# Editing a nanobody against a DUF433 protein

The starting design is a nanobody (VHH) modelled against a DUF433 domain-containing protein from Chloroflexota. The structures here are computed rather than measured, so read every effect on binding as a prediction.

Target sequence: MIPAAPTITIPLHTDEEGVIRVGKSRVRLEQIIHAYYLGETPEGIVDSFPSLTTSDVYAVVAYYLANRQAVDAYVRQRDEQVEQIIHEMQSNLTPEARDLRTRLRAYKDDQKKHQ

Starting design: DVQLVESGGGLVQPGGSLRLSCAASGRRFIIGDAGWFRQAPGKAREFVVAINAFGNTQDAVSLEGRFTISRDNAKNTVYLQINSLRPEDTAVYYCASPRRFRLGPLQSEEDFAYWGQGTLVTVSS

Computed backbone of the complex, before any changes:
């Protein structure tokens, strides 16, 4: 007899800083989602994050596919938080370092136009 | 150790509304998935409503949508809004949370590891 639809425990938890982490590791949820979006298979993701089991990665991907919009919003918020931190760090750069960054951004923008 | 603390219970008239709050005591526990259960005198504790870490909800069909769960992650707080209160809603209301994220129904007590002590809601007849 097949049991009623069971609730599956996903190896995700939120740490005290509000970051969602995978299994017993320090790997963040957004790291898995980014790799998945770049086309890595769950097996390839395990190779990149050897502290995780194959079961962990498959469970996380399954959870993502069932909660796609909400997880995408979480990952976007995390990416924005990282960008804000980078911006604050760059605001403390020397004038020479700021000038270099400006030139590198202009280079990257020019590369996008010639793709 | 993790402690959930409910507040906002009290005496209300039939047809009224009440909002309950659930917060974690101590600063190291972030509420993920969460649910509300209730226990009327002499009855088994029963599922009311649940919300996952991302805001998706499940409710007990028999309660006709009068119970709405919500969350404010900035405050690490989960809420239960109770509308159109009836005398049969008189119960101790419990907040609960699983240890890990869940995929699937969040309606069974066995899915929840952390529980509050409860807050009493009394609806006068």
């Amino acid at each position: 007899m097949i049991p009623a639809a069971p609730t599956i425990t996903i190896p995700l938890h939120t740490d005290e800083e509000g970051v969602i982490r995978v299994g017993k590791s320090r790997v963040r949820l957004e790291q898995i989602i980014h790799a998945y979006y770049l086309g890595e298979t769950p097996e390839g993701i395990v190779d990149s994050f050897p502290s995780l089991t194959t079961s962990d990665v498959y469970a996380v991907v399954a959870y993502y596919l069932a909660n796609r919009q909400a997880v995408d919003a979480y990952v976007r918020q995390r990416d924005e938080q990282v960008e804000q931190i980078i911006h604050e760090m760059q605001s403390n750069l020397t004038p020479e370092a700021r000038d270099l960054r400006t030139r590198l951004r202009a280079y990257k923008d020019d590369q996008k136009k010639h793709q | 150790d993790v402690q959930l603390v409910e507040s906002g219970g009290g005496l209300v008239q039939p047809g009224g509304s009440l909002r309950l709050s659930c917060a974690a005591s101590g600063r190291r526990f972030i509420i993920g998935d969460a649910g509300w259960f209730r226990q009327a005198p002499g009855k088994a504790r029963e599922f009311v409503v649940a919300i996952n870490a991302f805001g998706n909800t499940q409710d007990a069909v028999s309660l006709e949508g009068r119970f709405t769960i919500s969350r404010d992650n900035a405050k690490n707080t989960v809420y239960l809004q109770i509308n159109s209160l009836r005398p049969e809603d008189t119960a101790v209301y419990y907040c609960a949370s699983p240890r890990r994220f869940r995929l699937g129904p969040l309606q069974s007590e066995e899915d929840f590891a952390y529980w509050g002590q409860g807050t009493l809601v009394t609806v006068s007849s």

Numbering is sequential along each chain and follows no antibody scheme. The binder's CDR3 loop lies along the target's N-terminal stretch, where binder residues Phe101 and Leu103 pair with the target backbone. In CDR2, Phe54 rests against target Ile20, Tyr63, Ala70, Val71 and Tyr74, while in CDR1, Arg28 forms a salt bridge with target Glu16.

## Trial 1: Arginine in place of Asn52

Binder Asn52, in CDR2, only grazes target Tyr63 and Asn67. The arginine variant's affinity is estimated to be far lower than that of the starting design. No reliable pose emerges, but a long, charged side chain may not fit here.

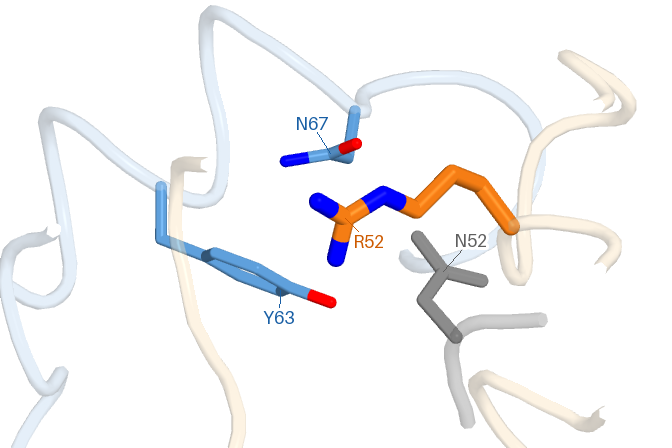
Arginine (orange) in place of binder Asn52 (gray), with target Tyr63 and Asn67 in blue. Only one of the repeated predictions is pictured each time, with dashes for its possible hydrogen bonds; the text counts only contacts that most of the models share.

## Trial 2: Proline in place of Phe101

Binder Phe101 makes backbone hydrogen bonds with target Ile10 and Leu12 and nestles against Leu12, His13, Ile20 and Tyr63. Where proline is introduced, predicted affinity falls steeply. The variant cannot be placed with confidence. Proline lacks both the aromatic ring and a backbone NH, so packing and pairing may both suffer.

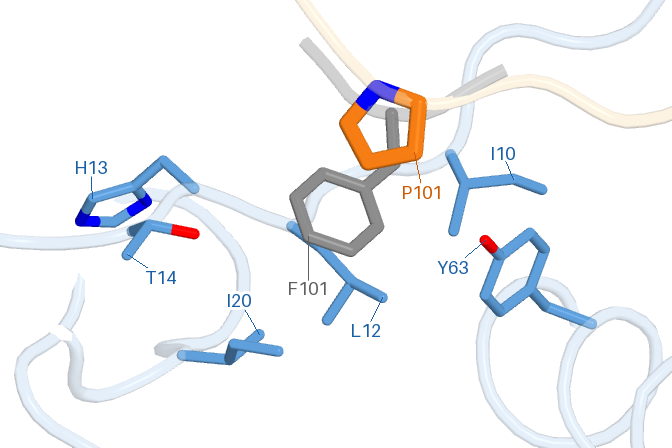
Proline in place of binder Phe101, with target Ile10, Leu12 and Tyr63.

## Trial 3: Leucine in place of Phe101

This edit offers an aliphatic side chain to the same target patch around Ile20 and Tyr63. Putting leucine here should make binding much weaker, according to the prediction. Its contacts are uncertain, but hydrophobicity alone seems a poor substitute for a broad, flat ring.

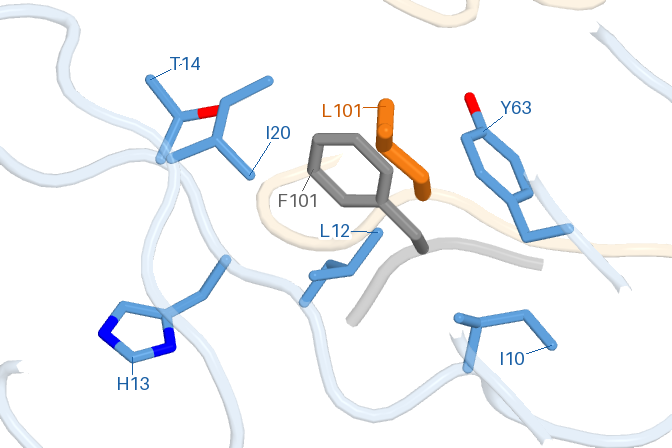
Leucine in place of binder Phe101, with target Leu12, Ile20 and Tyr63.

## Trial 4: Isoleucine in place of Leu103

Binder Leu103 pairs its backbone with target Ile8 and leans on Ile10 and Tyr63. The binder bearing isoleucine is predicted to badly underperform the starting design. No dependable pose is found. Since the two residues are isomers, shape probably matters here.

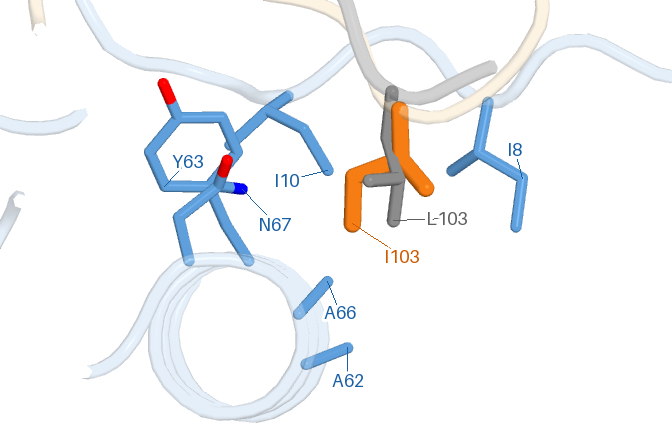
Isoleucine in place of binder Leu103, with target Ile8, Ile10 and Tyr63.

## Trial 5: Glycine in place of Leu103

Glycine removes the binder side chain that meets target Ile10 and Tyr63. This variant's affinity is estimated to be far below that of the starting design. Its placement is unresolved, though lost hydrophobic contact and a floppier loop are plausible causes.

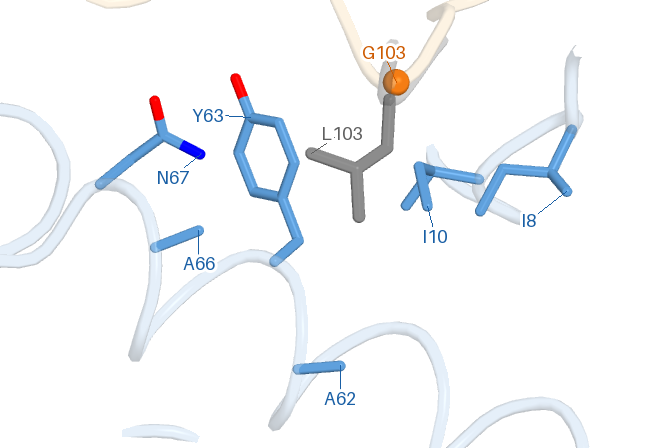
Glycine in place of binder Leu103, with target Ile8, Ile10 and Tyr63.

## Trial 6: Phenylalanine in place of Leu103

An aromatic ring now replaces the binder leucine beside target Ile10 and Tyr63. Where this edit is made, computed affinity drops sharply. There is no trustworthy pose to inspect, but the ring may be too bulky for a space that suits leucine.

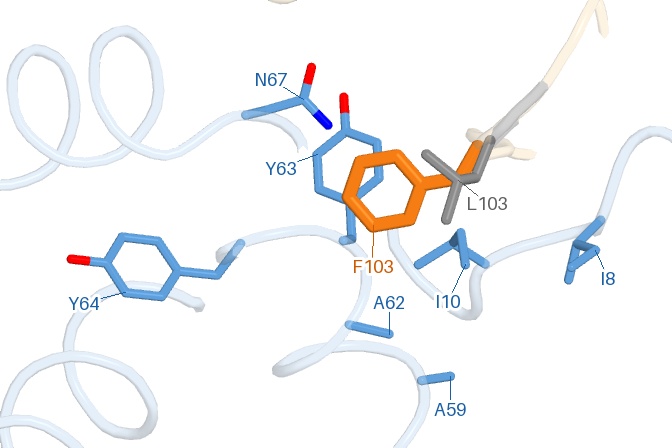
Phenylalanine in place of binder Leu103, laid onto the earlier design's pose, with target Ile10, Ala62 and Tyr63.

## Trial 7: Isoleucine in place of Pro98

Binder Pro98, early in CDR3, has no lasting contact with the target. Adding isoleucine here is expected to make binding much weaker. The pose becomes uncertain, and contacts do not explain the loss. Proline may help hold the loop in shape.

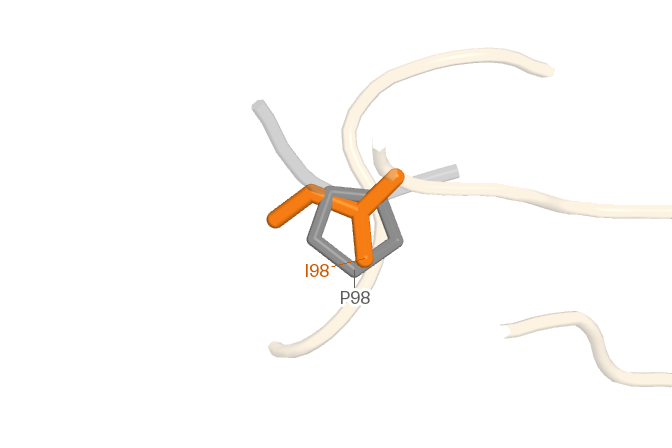
Isoleucine in place of binder Pro98, with no target residue close enough to draw.

## Trial 8: Arginine in place of Phe101

This edit puts a charge where the binder's ring meets target Leu12, His13, Ile20 and Tyr63. The binder bearing arginine is predicted to fall far short of the starting design. It has no clear pose, and this largely nonpolar patch probably prefers the ring. The starting design remains the best design so far.

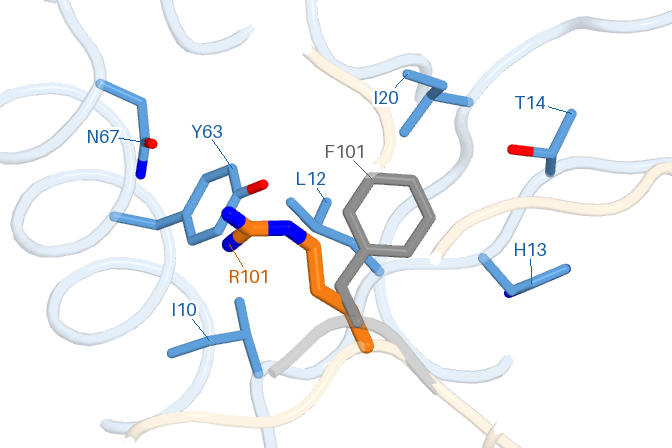
Arginine in place of binder Phe101, laid onto the earlier design's pose, with target Leu12, Ile20 and Tyr63.

## Trial 9: Arginine in place of Ile30

Binder Ile30, in CDR1, touches target Thr14 and Glu16. The arginine variant's affinity is estimated to be higher than that of the starting design, and the edit is carried forward. Arg30 keeps both contacts and also reaches target Asp15. A long, positive side chain likely suits this acidic stretch, although no salt bridge from it is seen.

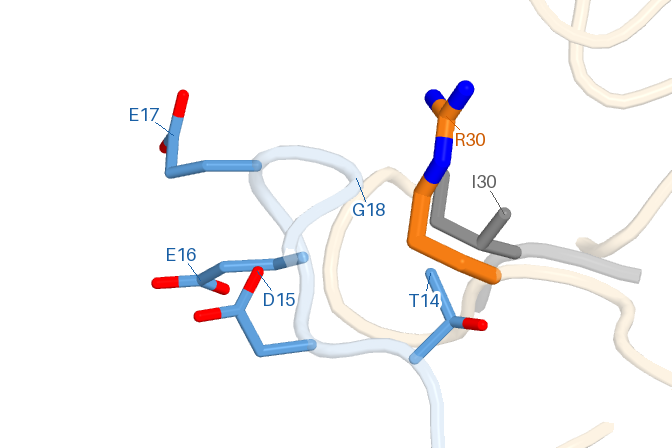
Arginine in place of binder Ile30, with target Thr14, Asp15 and Glu16.

## Trial 10: Asparagine in place of Ser108

Binder Ser108, in CDR3, makes no consistent target contact. Where asparagine is introduced, predicted affinity climbs, so Asn108 joins Arg30 in the best design so far. The new residue has no steady partner at this stage either, leaving the gain unexplained by contacts.

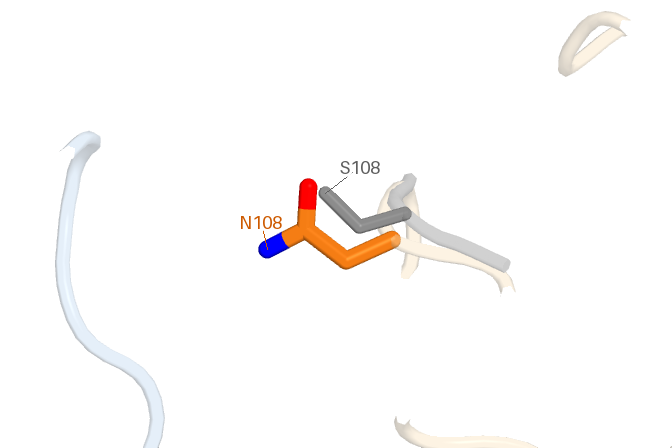
Asparagine in place of binder Ser108, with no target residue close enough to draw.

## Trial 11: Lysine in place of Arg100

Binder Arg100, in CDR3, lies against target Thr9. Putting lysine here is expected to make binding weaker, and arginine stays. Lysine still touches Thr9, but binder Arg102 loses its packing against that residue. With charge unchanged, the cost may come from this disturbance nearby.

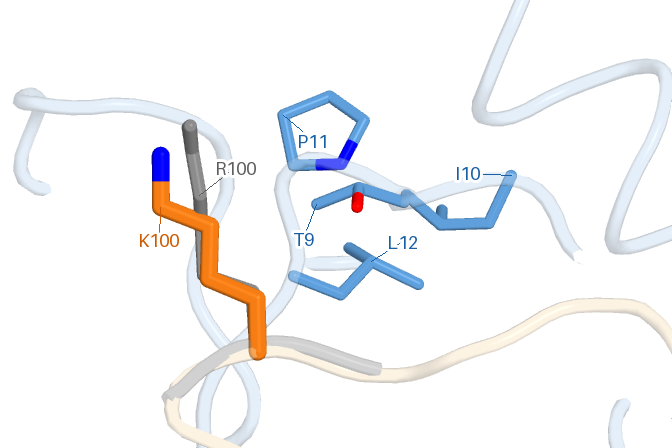
Lysine in place of binder Arg100, with target Thr9 and Pro11.

## Trial 12: Asparagine in place of Arg102

Binder Arg102 hydrogen-bonds to target Thr7 and Thr9 and rests against the latter. The binder bearing asparagine is predicted to greatly underperform the best design so far. Its pose is undetermined, but asparagine may be too short to span both threonines.

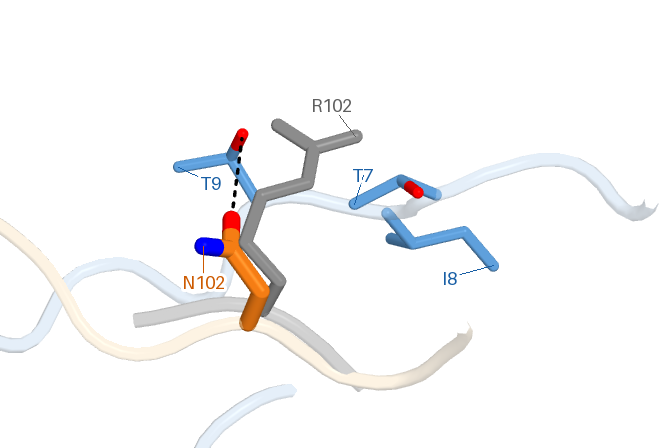
Asparagine in place of binder Arg102, with target Thr7, Ile8 and Thr9.

## Trial 13: Phenylalanine in place of Leu103

With Arg30 and Asn108 present, binder Leu103 retains its contacts with target Ile8, Ile10 and Tyr63, and its backbone also bonds to Thr7. The phenylalanine variant's affinity is estimated to be far lower than that of the best design so far. Again no convincing pose appears, consistent with a site that favors leucine's shape.

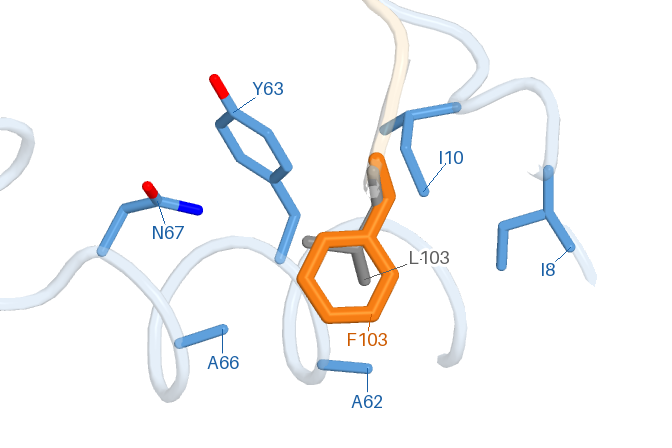
Phenylalanine in place of binder Leu103, with target Ile8, Ile10 and Tyr63.

## Trial 14: Proline in place of Phe101

Binder Phe101 still pairs with target Ile10 and Leu12, its ring beside Ile20 and Tyr63. Where proline replaces it, modelled affinity plunges. The variant again lacks a reliable pose, suggesting that the edits kept elsewhere cannot make up for the ring and backbone NH.

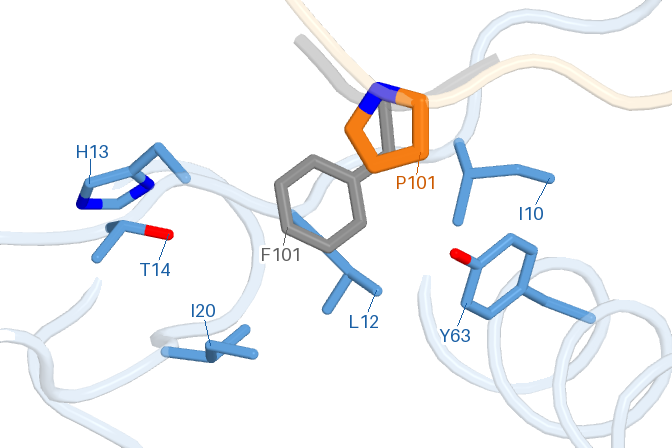
Proline in place of binder Phe101, with target Ile10, Leu12 and Tyr63.

## Trial 15: Asparagine in place of Phe101

A small amide replaces the binder ring that touches target Leu12, His13, Ile20 and Tyr63. Adding this edit is expected to make binding much weaker. New contacts cannot be assigned, but asparagine is probably too small and polar to cover the patch.

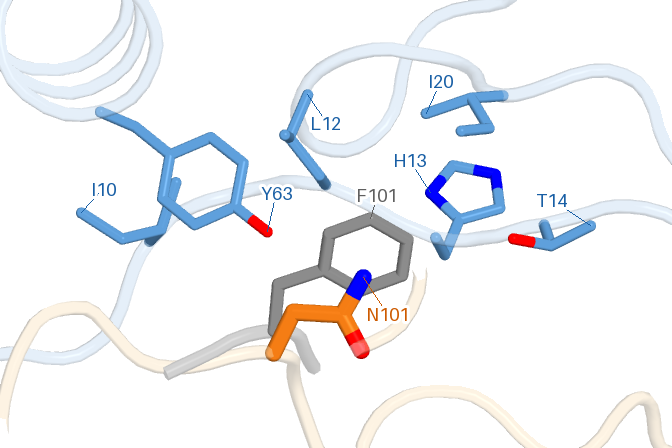
Asparagine in place of binder Phe101, with target Leu12, His13, Ile20 and Tyr63.

## Trial 16: Serine in place of Pro105

Binder Pro105, in CDR3, sits against target Ala5 and Thr7, and its backbone hydrogen-bonds to Thr7. The binder bearing serine is predicted to outperform the best design so far, and the edit is kept. Ser105 gives up packing against Thr7, retains the other contacts and adds a backbone hydrogen bond with target Pro6. Serine has the NH that proline lacks, which likely extends the pairing between the chains.

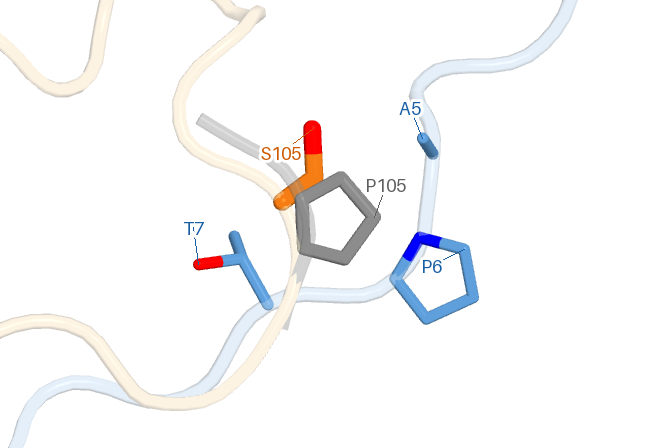
Serine in place of binder Pro105, with target Ala5, Pro6 and Thr7.

## Trial 17: Proline in place of Phe101

In the binder carrying Ser105, Phe101 keeps its ring contacts and its backbone bonds to target Ile10 and Leu12. The proline variant's affinity is estimated to be far lower than that of the best design so far.

Pro101 still pairs with target Ile10 and touches Leu12 and Tyr63, but loses the Leu12 hydrogen bond and the contacts with His13 and Ile20. Binder Arg30 also parts from target Thr14, Asp15 and Glu16. Binder Phe54 gains contact with target Asn67, and binder Leu103 adds contacts with target Thr7 and Ile8, apparently too little to compensate.

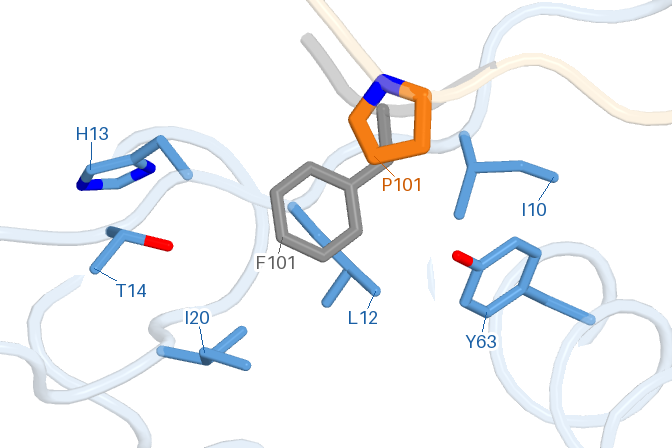
Proline in place of binder Phe101, with target Ile10, Leu12, His13 and Ile20.

## Trial 18: Asparagine in place of Ser105

Binder Ser105 touches target Ala5 and bonds through its backbone to Pro6 and Thr7. Where asparagine is introduced, predicted affinity slips, so serine stays. Asn105 preserves these contacts and even adds a hydrogen bond to the Ala5 backbone, so the contacts do not account for the decline.

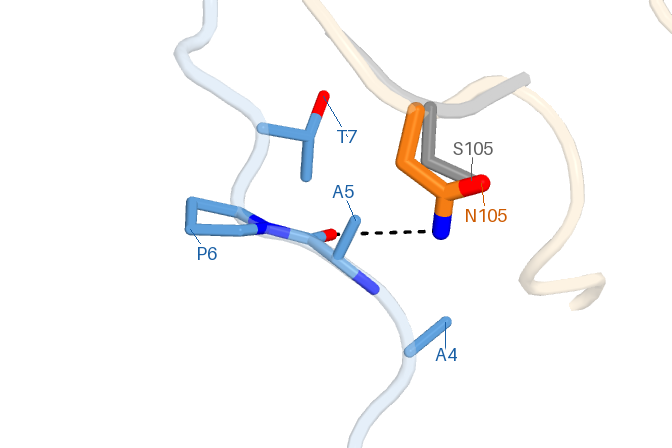
Asparagine in place of binder Ser105, with target Ala4, Ala5, Pro6 and Thr7.

## What this target wants from a binder

The best design overall carries Arg30, Ser105 and Asn108, and is predicted to bind far better than the starting design.

Final design: DVQLVESGGGLVQPGGSLRLSCAASGRRFRIGDAGWFRQAPGKAREFVVAINAFGNTQDAVSLEGRFTISRDNAKNTVYLQINSLRPEDTAVYYCASPRRFRLGSLQNEEDFAYWGQGTLVTVSS

In its confidently modelled interface, binder Asn108 hydrogen-bonds to the backbone of target Ala5, a contact not seen when that edit was made. The starting salt bridge from binder Arg28 no longer appears.

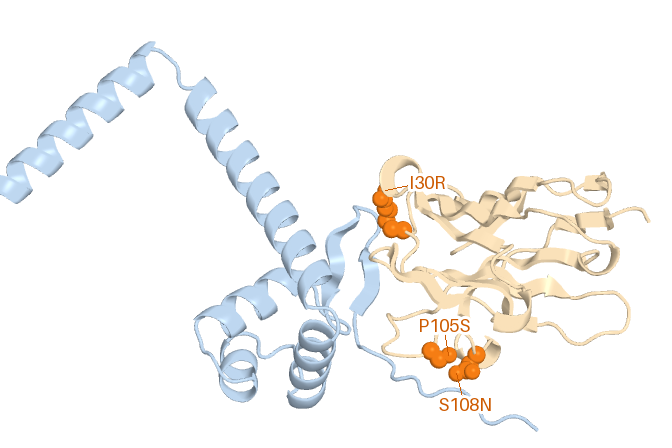
The final complex, with the target pale blue, the binder pale orange and the side chains that differ from the start as orange spheres.

The predictions favor a CDR3 that pairs its backbone with target Pro6, Ile8, Ile10 and Leu12 while setting two hydrophobic side chains against Tyr63: phenylalanine at binder position 101 and leucine at 103. Around this core, they prefer arginine at 100 and 102 by the target's threonines, arginine at 30 by its acidic stretch, serine at 105 and asparagine at 108. Binder Phe54 covers the target's helical patch, though no trial tests it.

The predictions argue against changing the size, shape or polarity of binder residues 101 and 103, and against arginine at 52 or isoleucine at 98. They also disfavor proline at 101 and 105, where the target appears to want a backbone NH.